Designing a minibinder against a nuclear transport factor 2 family protein

The binder covers a largely helical surface of a nuclear transport factor 2 family protein from a Gemmatimonadota bacterium. Small nonpolar and polar side chains line this surface, and an acidic loop lies alongside it.

Target sequence: MPSRLVAPISLLALLACATTEAPAPTPDPEVARAAVDSVLTALHQTASEGAWDLYFALYAPDAVFFGTDATERWSLEEFRGYASGSRGWTYEMTERHVFVDDDASTAWFDERLENAAYGETRGTGVLRRTDDGWKIAQYNLTIPIPNPLAAEFAERIRGLDAAPADTSATPE

Starting binder: MSFKEFLIKKAEKLYEKAKKNKSGRAALFYAAYLELQKAANGSEKAFENFLAFYYELKEKGLVDDDFFDSED

Here is the predicted structure of the unmutated complex.
Amino acid sequence: MPSRLVAPISLLALLACATTEAPAPTPDPEVARAAVDSVLTALHQTASEGAWDLYFALYAPDAVFFGTDATERWSLEEFRGYASGSRGWTYEMTERHVFVDDDASTAWFDERLENAAYGETRGTGVLRRTDDGWKIAQYNLTIPIPNPLAAEFAERIRGLDAAPADTSATPE
Amino acid sequence: MSFKEFLIKKAEKLYEKAKKNKSGRAALFYAAYLELQKAANGSEKAFENFLAFYYELKEKGLVDDDFFDSED
């Protein structure tokens, strides 16, 4: 009910104190974890909207994205090329754990995501703190295979890899 | 308007600033936006986090001193 919400006077007092205090504080670990969590939430929100300029602004310039296919290790330039053909994609976060190092310069995370096409996936990665906020340096997106199915999928994957690399022997 | 609605409106302004920002500063606006939304929904901890992010935005000149005075 209203008494369980933050009281308006209490919120105004906190806001007034913050606006009269000098420089923005160096984030403590809880604040840093919240900031990282916010970046990762923004990442999935912007992807779902196809807001690619904003999406890619959340990454460090030297970031690497690992896609769900083992051959997909992309620089931002490569990844932007891939994304530009899409109107968006949606990964709904259901569980996330964020960690920061002692001086809040580096963070890492793992998250569980739901996607309509792939089902449950896992995101992991690393972020760096910069003057422009936390930036993703690495994001790894994985489709985990349940243990009871692992041998079957491994066999099927080996079947794909056994196809000759030169089956299209005609040069392009 | 209610205090919750006021905070949500301000959070949406931060999101709009993030969307307009082609530089790497979008992350600063997004962090403030998300914590203010959580605060509007009752999280006292999120409001403390928001204040830290808002202070950083103010120090960097990224929000006006009267950001909370206007309804635009």
């Amino acid at each position: 009910m209203p008494s369980r919400l933050v009281a308006p006077i209490s919120l105004l007092a906190l806001l007034a104190c913050a606006t009269t205090e000098a420089p923005a504080p160096t984030p403590d670990p809880e604040v840093a974890r919240a900031a990282v969590d916010s970046v990762l939430t923004a990442l999935h929100q912007t992807a779902s909207e196809g807001a690619w300029d904003l999406y890619f602004a959340l990454y460090a310039p030297d970031a690497v994205f690992f896609g769900t296919d083992a051959t997909e290790r992309w620089s931002l330039e490569e990844f932007r090329g891939y994304a530009s053909g899409s109107r968006g994609w949606t990964y709904e976060m259901t569980e996330r754990h964020v960690f920061v190092d002692d001086d809040a310069s580096t963070a890492w995370f793992d998250e569980r995501l739901e996607n309509a096409a792939y089902g449950e996936t896992r995101g992991t990665g690393v972020l760096r703190r910069t003057d422009d906020g936390w930036k993703i340096a690495q994001y790894n997106l994985t489709i985990p295979i349940p243990n009871p199915l692992a041998a079957e999928f491994a066999e099927r994957i080996r079947g794909l890899d056994a196809a000759p690399a030169d089956t299209s022997a005609t040069p392009e | 308007m209610s205090f919750k609605e006021f905070l949500i409106k301000k959070a949406e302004k931060l999101y709009e600033k993030a969307k307009k920002n082609k530089s790497g500063r979008a992350a600063l606006f997004y962090a403030a936006y998300l914590e203010l939304q959580k605060a509007a929904n009752g999280s006292e901890k999120a409001f403390e986090n928001f204040l830290a992010f808002y202070y950083e935005l103010k120090e960097k000149g990224l929000v006006d001193d009267d950001f909370f005075d206007s309804e635009d």

All structures and outcomes here are computed, and none has been tested by experiment. The binder has 72 residues, with three helices at the interface. Each round edits the template, meaning the best design so far, and is compared with it.

Round 1. The edits are S to T at position 2, L to M at position 34 and A to H at position 52. The predicted call is reduced binding. In the template, loop residue S2 has no lasting contact, L34 on helix 2 rests on target S38 and T41, and A52 on helix 3 meets target V31. The variant has no reliable docked position, so its contacts cannot single out a cause.

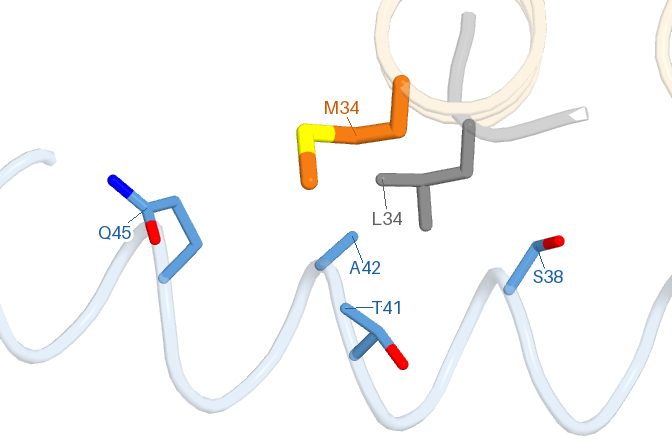
L to M at position 34 near target S38, T41, A42 and Q45, with the old side chain gray, the new one orange and target residues blue. Here and below, any dashes link polar atoms that lie close in one sampled model; the text goes by what most predictions agree on, which may be fewer bonds.

Round 2. Taken together, Y to N at position 30, L to Y at position 34 and S to I at position 43 appear to disfavor predicted binding. Y30 on helix 2 covers target A42, T46 and L54, while loop residue S43 has no regular partner. The variant cannot be placed with confidence. Losing the broad ring at 30 or adding bulk at 34 could each be responsible.

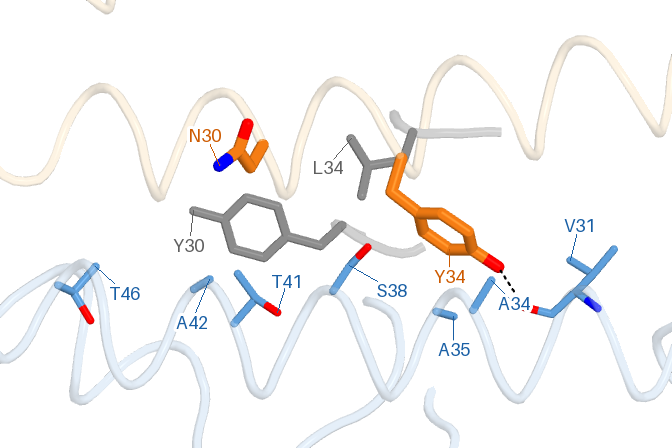
L to Y at position 34 and Y to N at position 30, with target S38, T41, A42 and T46.

Round 3. For the variant with Y to F at position 15, K to R at position 19 and K to R at position 22, predicted binding strength shrinks. On helix 1, Y15 hydrogen-bonds to target E49 and K19 lies against target L54; loop residue K22 grazes target D53. Phenylalanine lacks the hydroxyl for that bond, but no dependable complex emerges to test this explanation.

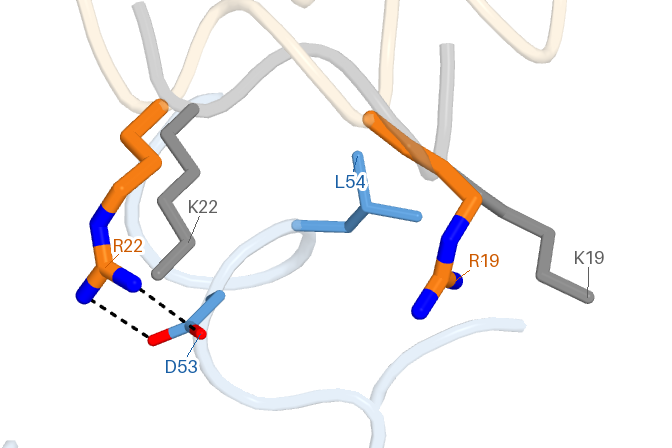
K to R at positions 22 and 19, with target D53 and L54.

Round 4. With G to P at position 24, A to L at position 31 and E to D at position 71, the binder is predicted to far outperform the template. On helix 2, P24 keeps glycine's backbone hydrogen bond to target K135 and adds packing on target D132. Where A31 only brushed target S38, L31 rests against S38 and V39. Loop position 71 stays free of lasting contacts. The binder shifts: its A27, L34 and F53 gain target A57, A42 and S38 respectively, while its Y15, L28 and L34 lose target E49, G133 and S38. Proline may steady the helix start and leucine may fill a gap, though neither is tested alone. This becomes the template.

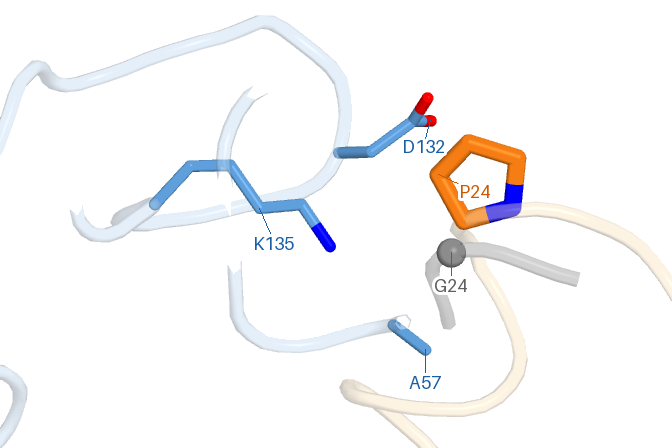
G to P at position 24, with target A57, D132 and K135.

Round 5. Once L to M at position 34 is in the sequence, predicted affinity is higher. Leucine covers target T41 and A42; methionine keeps both and reaches S38 and Q45. Binder Y30 also gains a hydrogen bond to target Q45. The longer, flexible chain probably follows this helical surface better. Round 1 included the same edit, but with companions and on a different template. M34 is carried forward.

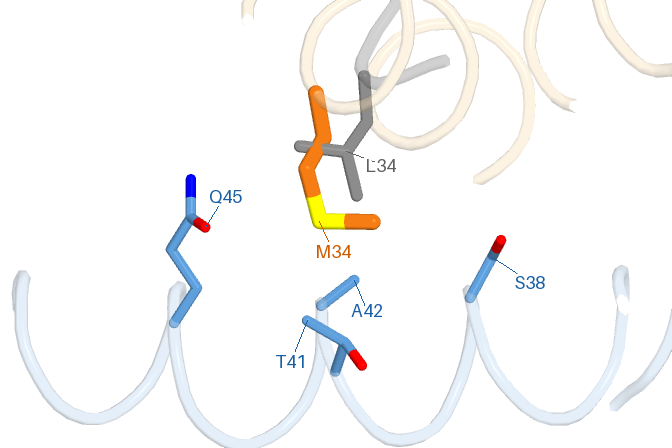
L to M at position 34, with target S38, T41, A42 and Q45.

Round 6. Our model suggests that P to N at position 24, A to F at position 26 and E to Y at position 35 greatly hinder recognition of the target. All sit on helix 2, where P24 meets target D132 and K135, A26 skims target L54 and A57, and E35 hydrogen-bonds to target S38. No trustworthy binding mode remains. Two new rings may crowd the interface, or the proline may be missed.

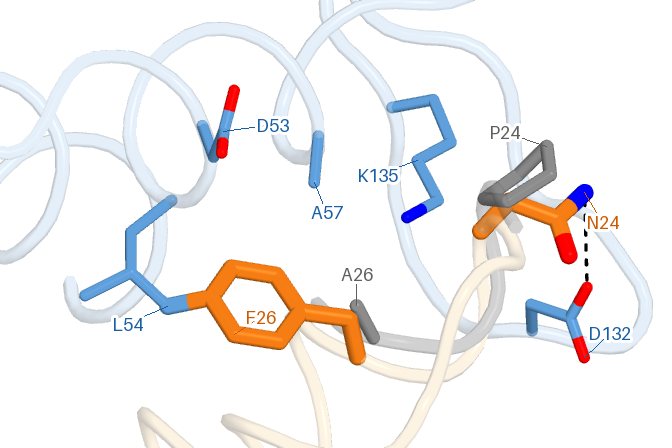
A to F at position 26 and P to N at position 24, with target D53, L54, A57, D132 and K135.

Round 7. Here the edits are A to S at position 27, F to L at position 29 and A to G at position 46. The predicted call is little change in binding. On helix 2, S27 keeps alanine's contact with target A57, adds L58 and hydrogen-bonds to K135. Positions 29 (helix 2) and 46 (helix 3) have no lasting partners before or after. Binder R25 and K60 gain salt bridges to target D131, yet the additions bring no clear benefit, and the template stays.

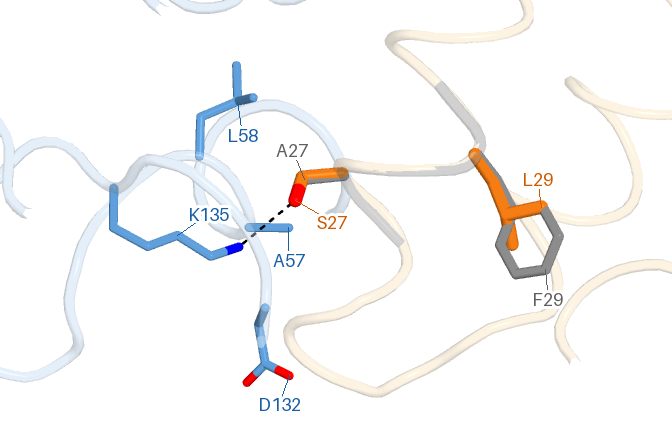
A to S at position 27 and F to L at position 29, with target A57, L58, D132 and K135.

Round 8. Taken on its own, A to S at position 27 appears neutral for predicted binding. Serine still touches target A57 and adds hydrogen bonds to target K135 and the D132 backbone. These may merely repay the cost of taking its hydroxyl out of water. A27 is retained.

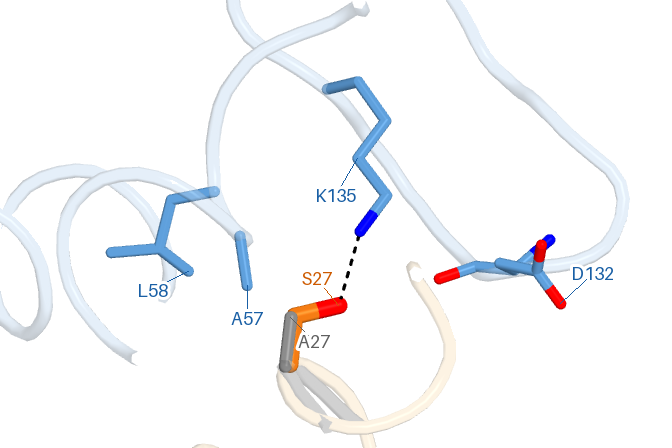
A to S at position 27, with target A57, L58, D132 and K135.

Round 9. For the variant with F to R at position 3, R to I at position 25 and K to L at position 38, predicted binding strength drops sharply. F3 on helix 1 packs against target L11. On helix 2, R25 forms a salt bridge with target D132, and K38 grazes target T41. The variant docks unreliably. Putting charge beside a leucine and removing it beside an aspartate are both plausible causes.

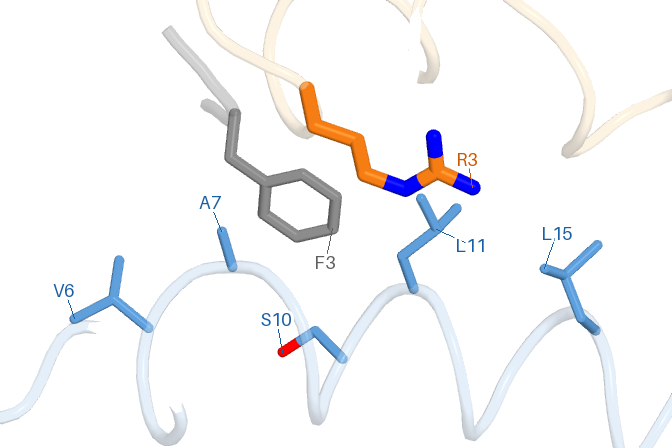
F to R at position 3, overlaid on the template's pose, with target V6, A7, S10, L11 and L15.

Round 10. With Y to D at position 15, M to L at position 34 and F to R at position 53, the binder is predicted to fall far below the template. Y15 lightly touches target E49 and L54, M34 spans target S38 to Q45, and F53 on helix 3 covers target A35 and S38. No convincing complex forms. Since L34 docked in round 4, suspicion falls on the new charges: aspartate near a glutamate, and arginine on a nonpolar contact.

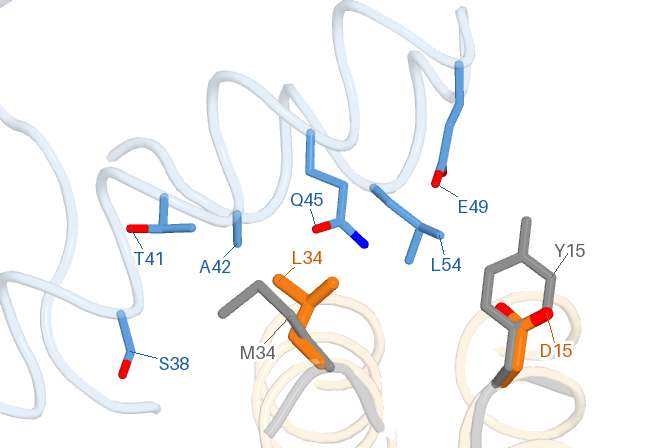
M to L at position 34 and Y to D at position 15, overlaid on the template's pose, with target S38, T41, A42, Q45, E49 and L54.

Round 11. Once F to H at position 53 is in the sequence, expected affinity is much lower. Histidine still meets target A35, but trades packing on target S38 for a hydrogen bond, and the binder shifts. This spot seems to prefer a nonpolar ring, consistent with round 10.

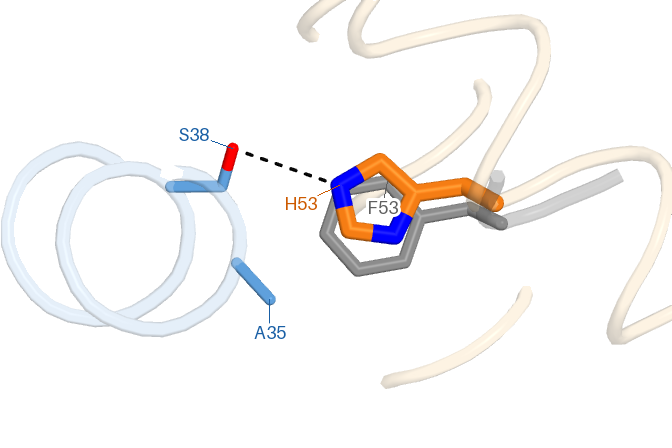
F to H at position 53, with target A35 and S38.

Round 12. Our model suggests that Y to V at position 54, Y to I at position 55 and K to N at position 60 strongly hinder recognition. Along helix 3, position 54 moves from grazing target A18 to packing on L15, position 55 moves from target A22 to A18, and position 60 loses its hydrogen bond to the target D131 backbone. The binder shifts, and although its K45 gains a salt bridge to target E30, its Y30 and M34 both lose target Q45. Shortening helix 3 side chains may thus unseat helix 2.

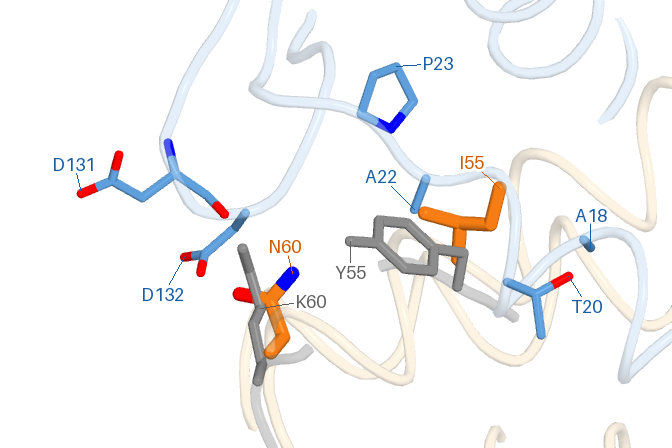
Y to I at position 55 and K to N at position 60, with target A18, A22, D131 and D132.

Round 13. The edit is R to K at position 25, and the predicted call is reduced binding. Lysine keeps the salt bridge to target D132 but loses arginine's packing against it. Charge alone seems insufficient; arginine's broad, flat tip probably contributes too.

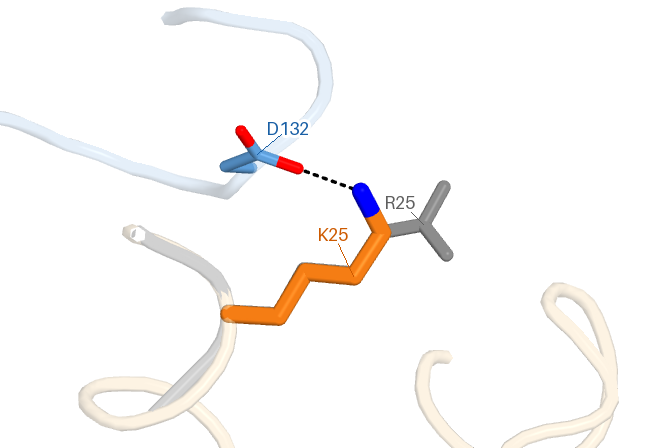
R to K at position 25, with target D132.

Round 14. Taken on its own, L to Y at position 28 appears to disfavor predicted binding heavily. L28 on helix 2 nestles against target D132, whereas the tyrosine variant finds no credible placement. The ring is probably too large for the space beside this loop.

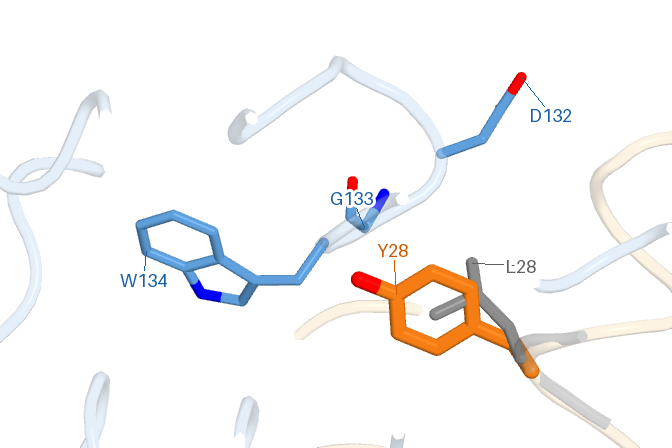
L to Y at position 28, overlaid on the template's pose, with target D132, G133 and W134.

Round 15. For the variant with A to I at position 26, L to W at position 51 and Y to M at position 55, predicted binding strength declines. I26 packs against target D53, L54 and A57, extending alanine's faint contact, and binder Y30 adds packing on target Q45. On helix 3, however, position 51 loses its light touch on target L14 and position 55 loses target A22. Those losses may outweigh the gains.

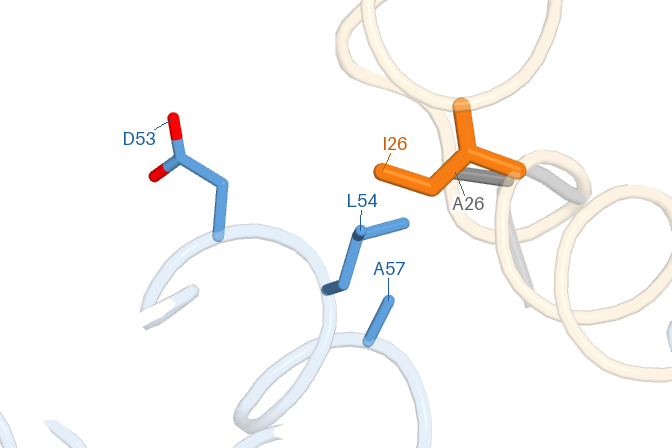
A to I at position 26, with target D53, L54 and A57.

Round 16. With F to L at position 3, the binder is predicted to roughly match the template. Leucine packs against target L11 as phenylalanine does, suggesting that either nonpolar shape serves. Binder Y55 gains a hydrogen bond to the target C17 backbone and binder F68 reaches target A18, without clear benefit. F3 stays.

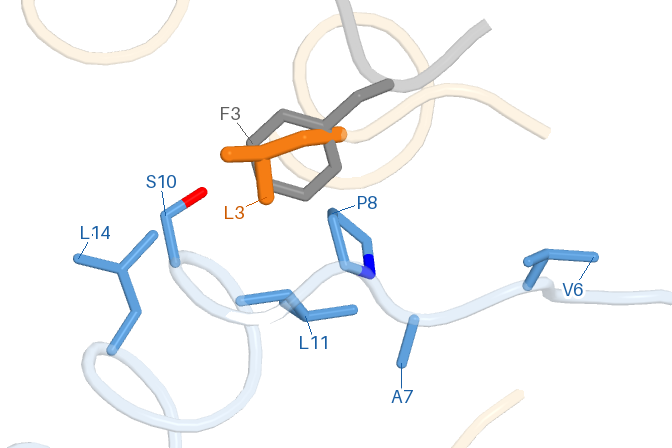
F to L at position 3, with target V6, A7, L11 and L14.

The best design overall comes from round 5 and carries P24, L31, M34 and D71. Its modelled interface is confident, and it is predicted to bind far better than the start.

Final binder: MSFKEFLIKKAEKLYEKAKKNKSPRAALFYLAYMELQKAANGSEKAFENFLAFYYELKEKGLVDDDFFDSDD

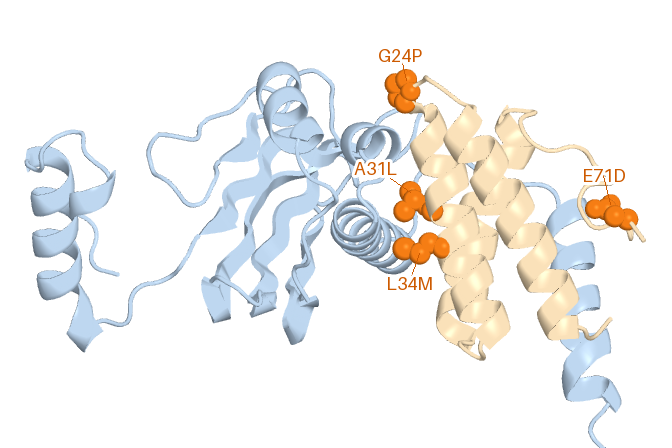
The whole final complex, with the target pale blue, the binder pale orange and side chains that differ from the start as orange spheres.

The predictions favor an interface centered on binder helix 2. Against the target helix running from A35 to T46, they favor mostly nonpolar cover from binder Y30, L31, M34 and helix 3's F53, with hydrogen bonds from Y30 to target Q45 and E35 to target S38. At the target's D132 loop, they favor arginine at 25, leucine at 28 and proline at 24, although support for P24 and L31 comes only from grouped edits. Binder Y55 and K60 seem worth keeping on similarly indirect evidence. Position 27 accepts alanine or serine, and position 3 phenylalanine or leucine.

The predictions argue against tyrosine at 28, lysine at 25 and polar replacements at 53. Extra hydrogen bonds alone bring no predicted gain here, especially when they displace close packing.